Biochemist: The target is a MarR family DNA-binding transcriptional regulator from Rhodobacterales. Where does our 63-residue minibinder sit on it?

Target: MMMTKEHIHRIHRLAHREWTAAARKLDLSFNEFEYLSAVQAEEDRMRIEDAHGQHLQDIVATLGVTKASASTMIAKLEGRGLVTRFQCQVDARAQHIVLTDAGRALMAQGEAVYERVAARLNSTNE

Starting binder: SMSREERIARVLKRLMELAKENGDDEAFYYYSFLYRMIVRSGHFNLLTDEDIEYLEEVAREME

Predicted complex (target, then binder):
Amino acid sequence: MMMTKEHIHRIHRLAHREWTAAARKLDLSFNEFEYLSAVQAEEDRMRIEDAHGQHLQDIVATLGVTKASASTMIAKLEGRGLVTRFQCQVDARAQHIVLTDAGRALMAQGEAVYERVAARLNSTNE
Amino acid sequence: SMSREERIARVLKRLMELAKENGDDEAFYYYSFLYRMIVRSGHFNLLTDEDIEYLEEVAREME
């Protein structure tokens, strides 16, 4: 009888390994992909009603990371041209963080890699 | 009458929320990764029914 806890850990480990291998050509880590996905989700949500916002703080809340880690990663993604910032007109302490066209394109490719990785996991589990 | 897919999505999302509330960054990333690989990609068959029950029990223990 396989221990259920160990079965779940095996899925996680294999998926992470396969993602890393498949994503090498994209130069996009899973952590970077998660941040891009969070930026898009917050951008979509805030577009409707946001007269102000601490977009970094919302990403922090969504991902459950430290503010320092999120700030470092957002700066890295901005330096890569994948995200950009706009000053909030309502709250000068806040900046809106949005995907650039390049960021959207790369995230879409990351989605395709993610699906191929999941498919490989299904075929190798047998 | 929750579908199997909805049940999986609900429990993984709940585990992420609880990990965040508990300040457990490692658990949060762990469950977030599983959510993305299973729910977002639509590969619900990676989990057995026993896996789902185990995850629901872990969530109850974390509350």

Structural biologist: On a mostly helical site. Binder helix 2 lies against target H12, A15, F30 and Y114, helix 3 meets target T4 and I8, and helix 1 reaches target A61. All the structures and binding effects we discuss are predicted, not measured. Each candidate is compared with the parent, the best design so far.

Biochemist: What does L47D do in the binder's loop?

Structural biologist: L47 only grazes target I11. The candidate ranks far worse. No reliable pose emerges, but a charge may be unwelcome beside that hydrophobic residue.

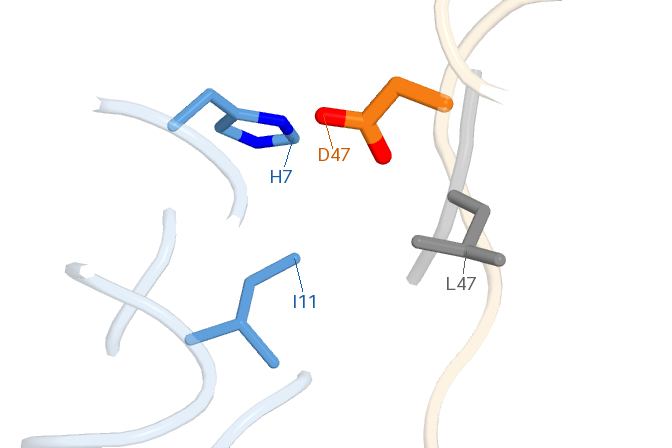
L47D overlaid on the parent's pose near target H7 and I11, with the old side chain gray, the new orange and target residues blue. Only one of the repeated predictions is pictured each time, with dashes for its possible hydrogen bonds; the text follows the consensus of the predictions, so the two can differ.

Biochemist: And T48I with D51T?

Structural biologist: Loop residue T48 brushes target H7, while D51, in helix 3, hydrogen-bonds to that histidine and rests on target T4 and I8. The pair ranks worse. Its placement is uncertain, and neither mutation can be singled out.

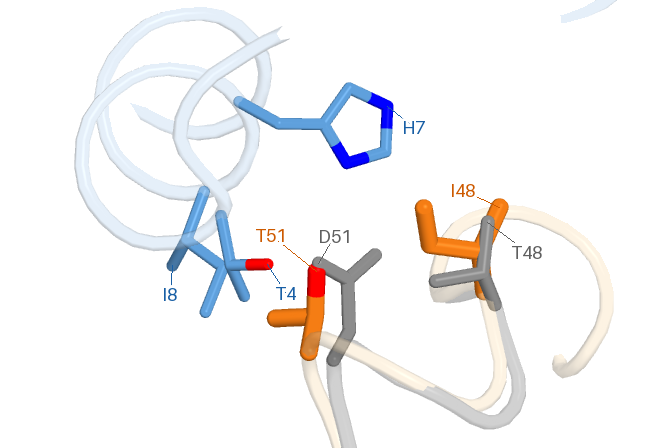
T48I and D51T overlaid on the parent's pose near target T4, H7 and I8.

Biochemist: What about M37V in helix 2?

Structural biologist: M37 lies against target A15, Y114, V117 and A118. The ranking hardly moves. Valine reaches only A15 and Y114, so methionine's extra reach seems dispensable. The parent stays.

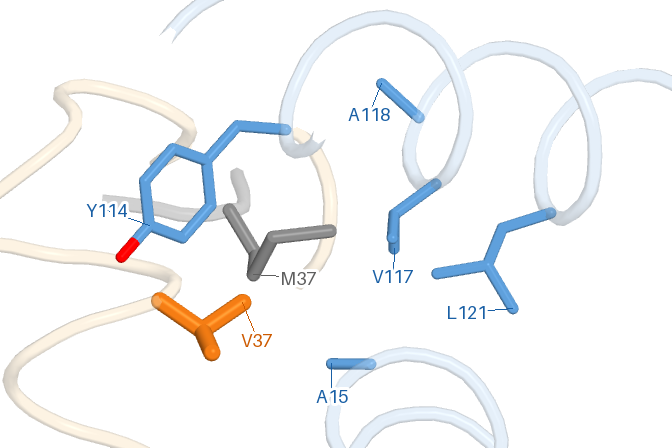
M37V among target A15, Y114, V117 and A118.

Biochemist: And F33H, on the same helix?

Structural biologist: The binder's F33 sits among target H12, A15, H16 and F30. This candidate ranks far better and becomes the parent. Histidine trades A15 for target W19 and hydrogen-bonds to target Y114, while binder Y29 and S32 settle onto target F30. The pocket probably suits a side chain that can both pack and hydrogen-bond.

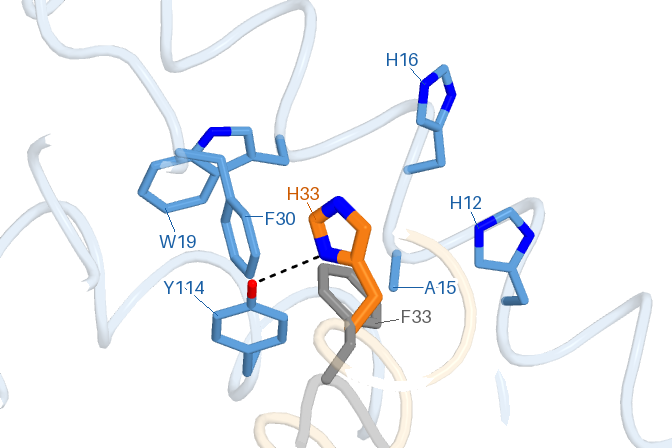
F33H among target H12, H16, W19, F30 and Y114.

Biochemist: How does D51V fare?

Structural biologist: D51 still touches target T4 and I8 and bonds to H7. With valine, the design ranks far worse. The packing survives, but valine's side chain cannot hydrogen-bond, which may contribute.

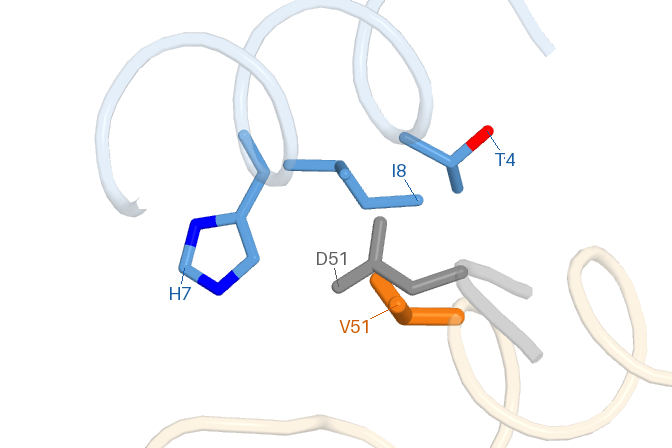
D51V beside target T4, H7 and I8.

Biochemist: What about K20R with S41T?

Structural biologist: K20, in helix 1, bonds to the backbone of target G64, and S41, in helix 2, skims target Y114 and E115. The pair ranks better, and both are carried forward. Arginine bonds to the backbone of target L63, threonine packs against target Y114 and A118, and binder S32 gains a hydrogen bond to target E34. Threonine's extra methyl may improve the fit, though either mutation could be responsible.

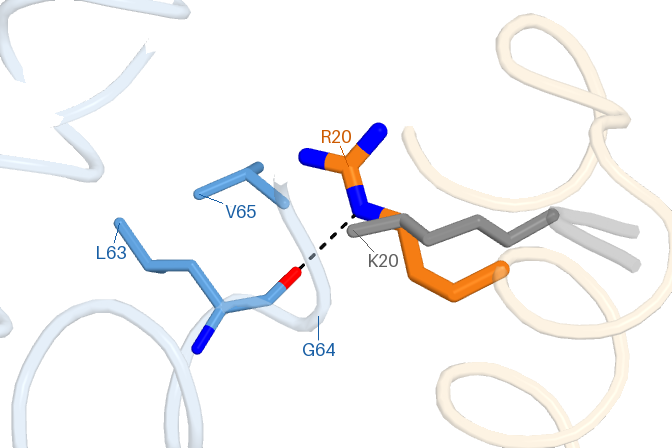
K20R beside target L63, G64 and V65.

Biochemist: And E21Q in helix 1?

Structural biologist: E21 has no lasting contact with the target. The candidate ranks level with the parent and is left aside. Glutamine finds no partner either.

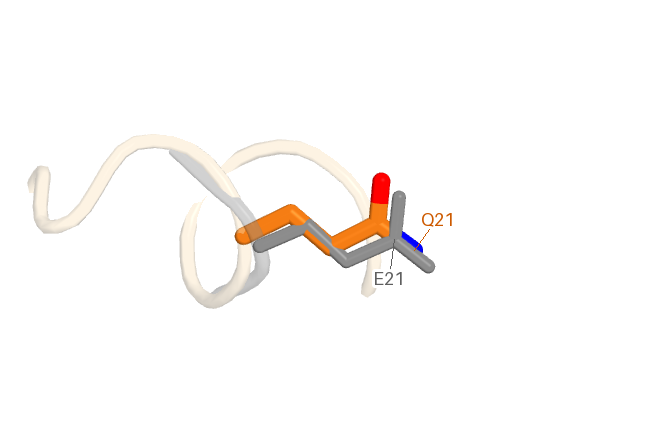
E21Q, with no target residue close enough to draw.

Biochemist: What does D51V do in this parent?

Structural biologist: D51 has the same target partners, T4, H7 and I8. The result ranks worse. Valine touches all three, and the backbone of binder L46 now bonds to H7, which apparently does not compensate for the swap.

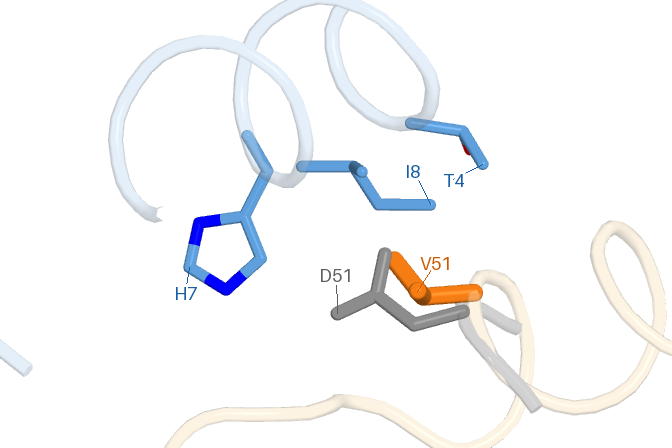
D51V with target T4, H7 and I8.

Biochemist: And M37V in this parent?

Structural biologist: M37 again meets target A15, Y114, V117 and A118. Here the candidate ranks better and becomes the parent. Valine keeps all but A15. The intervening mutations may have seated the helix so that a compact, less flexible side chain fits well.

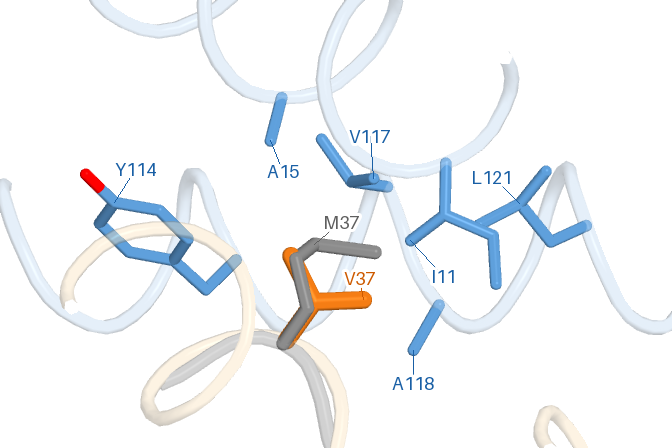
M37V among target A15, Y114, V117 and A118.

Biochemist: What happens with L34R in helix 2?

Structural biologist: L34 nestles against target I8, I11 and H12. Arginine ranks far worse. There is no dependable pose to inspect, but burying a charge in this largely hydrophobic patch is probably costly.

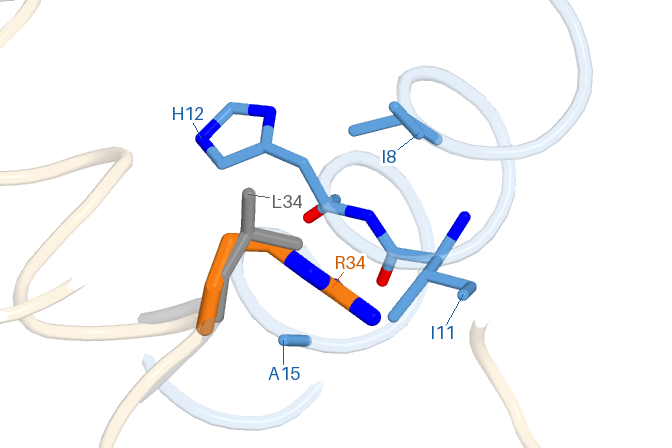
L34R overlaid on the parent's pose near target I8, I11 and H12.

Biochemist: And E50M in helix 3?

Structural biologist: E50 has no regular target partner. The ranking is essentially unchanged, so the parent stays. Methionine merely brushes target T4, probably too lightly to matter.

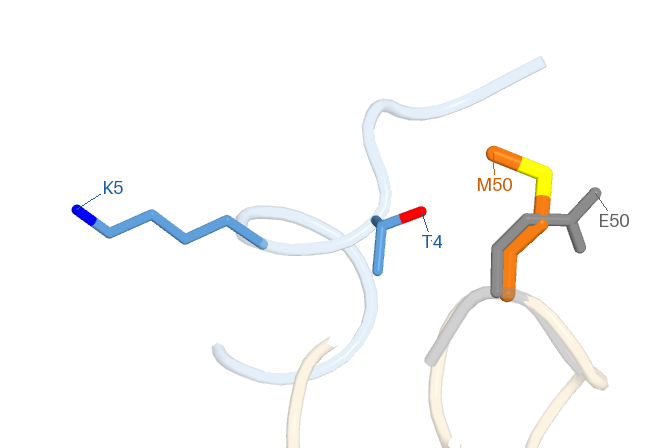
E50M near target T4 and K5.

Biochemist: What about D51G?

Structural biologist: D51 bonds to target H7 and touches I8. Glycine ranks about the same and is not kept. It only grazes target T4 and I8, but the backbone of binder L46 bonds to H7, and binder L47 meets I8. So aspartate's hydrogen bond is replaceable, and valine's trouble may lie in its branched shape.

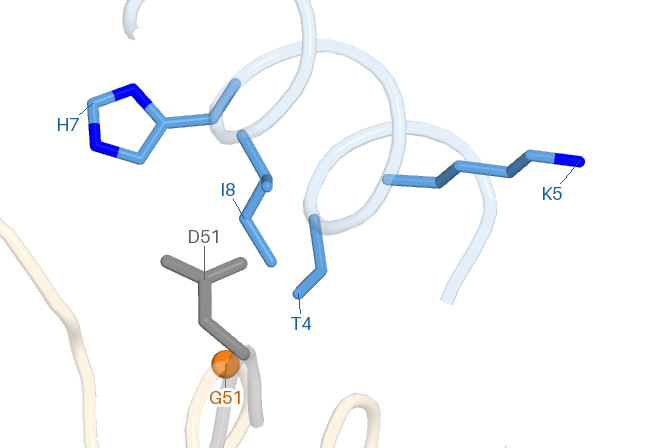
D51G near target T4, H7 and I8.

Biochemist: How about H33M with L34Y?

Structural biologist: H33 contacts target H12, A15, H16, W19 and F30 and bonds to Y114, while L34 covers target I8, I11 and H12. Together the mutations rank worse. Methionine loses H16 and the Y114 bond, whereas tyrosine keeps leucine's partners and bonds to the I8 backbone. The lost bond or tyrosine's bulk could be the cause.

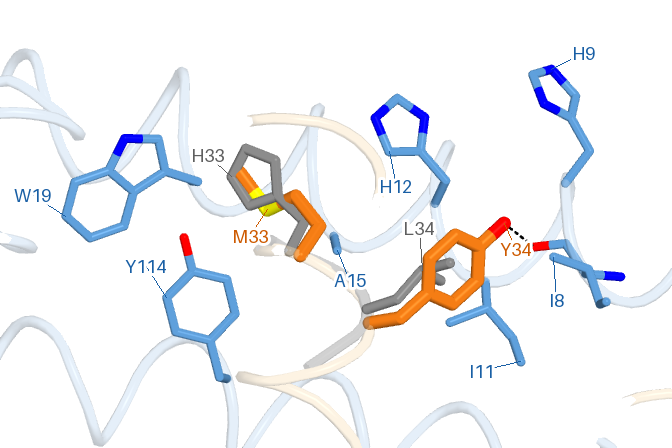
H33M and L34Y among target I8, H12, W19 and Y114.

Biochemist: And E61R in helix 3?

Structural biologist: E61 makes no persistent target contact. Reversing its charge leaves the ranking about even and the parent in place. Arginine likewise appears to lie outside the interface.

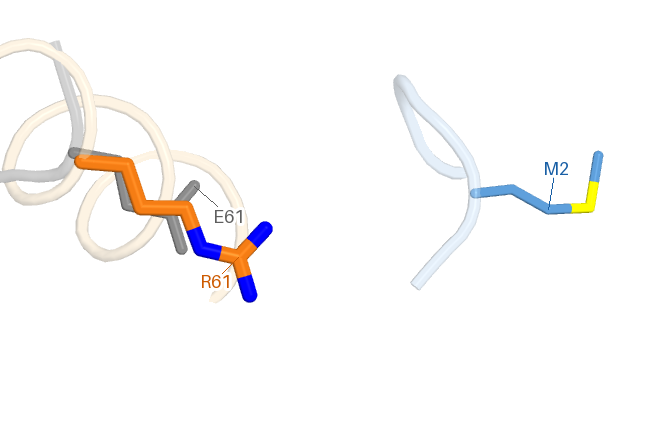
E61R near target M2.

Biochemist: What do V37L and R40K do?

Structural biologist: V37 rests on target Y114, V117 and A118, and R40, also in helix 2, forms a salt bridge with target E111. The pair roughly ties with the parent, which stays. Leucine exchanges Y114 for target I11, and lysine loses the bridge. That bridge seems dispensable, unless leucine offsets its loss.

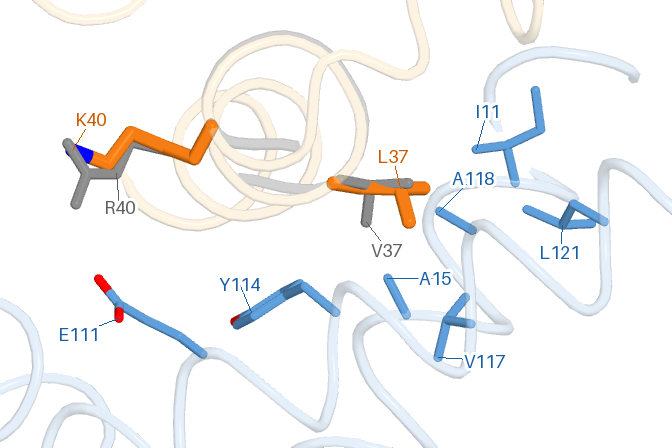
V37L and R40K near target I11, E111, Y114 and V117.

Biochemist: And V37L with R36P?

Structural biologist: V37 has those same partners. Its neighbour R36 lies along target F30, F33 and Y114, with a salt bridge to target E34 and a hydrogen bond to target S37. This candidate ranks far worse. Leucine keeps valine's contacts, but proline loses F30 and both polar links, and may distort the helix. Proline is the likelier cause, though it is not tested alone.

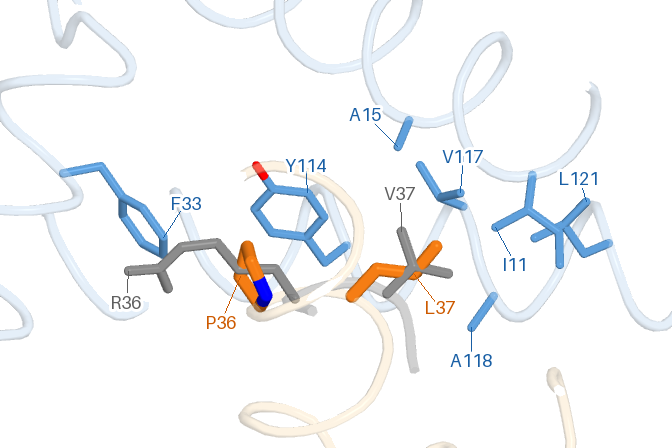
R36P and V37L near target F33, Y114, V117 and A118.

Biochemist: What about H33Q?

Structural biologist: H33 fills the pocket of target H12, A15, H16, W19 and F30, bonding to Y114. Glutamine ranks about level, so histidine stays. Glutamine gives up H16, W19 and F30, but keeps the Y114 bond and adds one to the A15 backbone, while binder Y29 picks up H16. This suggests that hydrogen bonding matters more here than a ring.

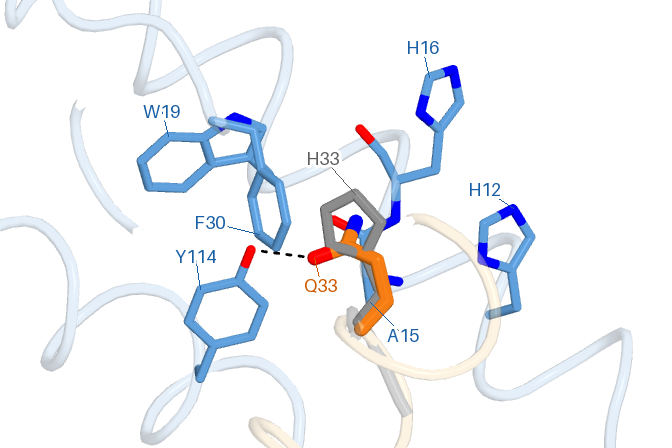
H33Q among target H12, A15, W19 and Y114.

Biochemist: And H33F with V37F?

Structural biologist: H33 occupies that pocket, and V37 meets target Y114, V117 and A118. The combination ranks far worse. Position 33 loses target W19 and the Y114 bond, while position 37 adds target I11, A15 and L121. Binder R20 also loses its bond to target L63. The missing bonds, crowding, or both may outweigh the extra packing.

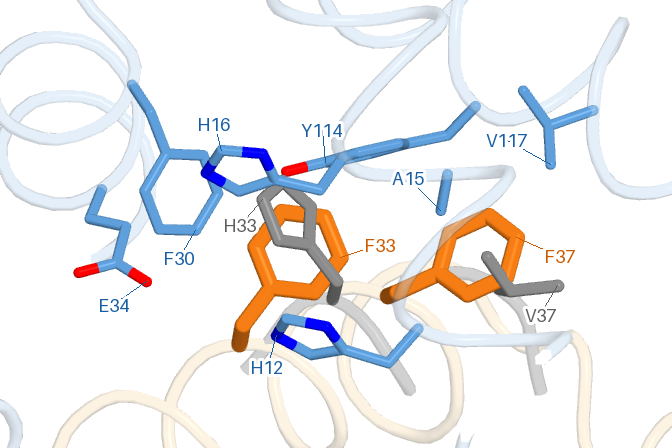
H33F and V37F among target H12, A15, F30, Y114 and V117.

Biochemist: Which design ranks best overall?

Structural biologist: The one carrying K20R, F33H, M37V and S41T. It ranks far better than the start, and its interface is predicted with confidence.

Final binder: SMSREERIARVLKRLMELARENGDDEAFYYYSHLYRVIVRTGHFNLLTDEDIEYLEEVAREME

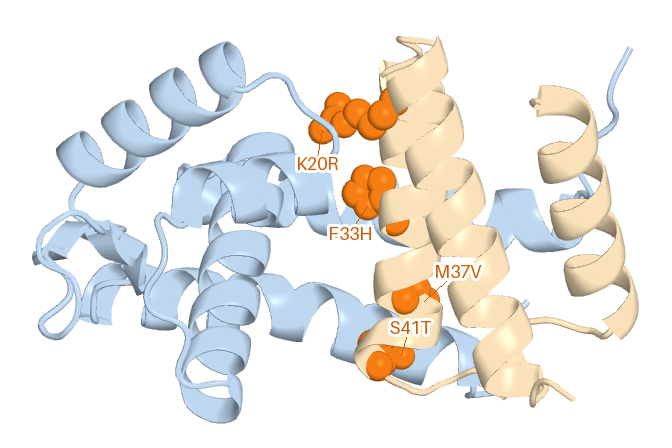
The final complex, with the target pale blue, the binder pale orange and side chains that differ from the start as orange spheres.

Biochemist: So what does this target want from a binder?

Structural biologist: The predictions favor an interface carried by helix 2. Binder position 33 wants a hydrogen-bonding partner for target Y114, either histidine or glutamine. Leucine suits 34, against target I8 and I11, and arginine suits 36, reaching target E34 and S37. A compact hydrophobic residue fits 37, against target Y114, V117 and A118. Arginine at 20 and threonine at 41 are favored as a pair. Binder Y30, Y54 and L55 also cover target I8, though no candidate varies them.

The predictions argue against aspartate at binder position 47, arginine at 34, and valine at 51, where aspartate or glycine serves. They also disfavor the combinations that put proline at 36, or that remove the hydrogen bond at 33 while adding an aromatic residue at 34 or 37. The mutations at the outlying positions 21, 50 and 61 make little difference to predicted binding.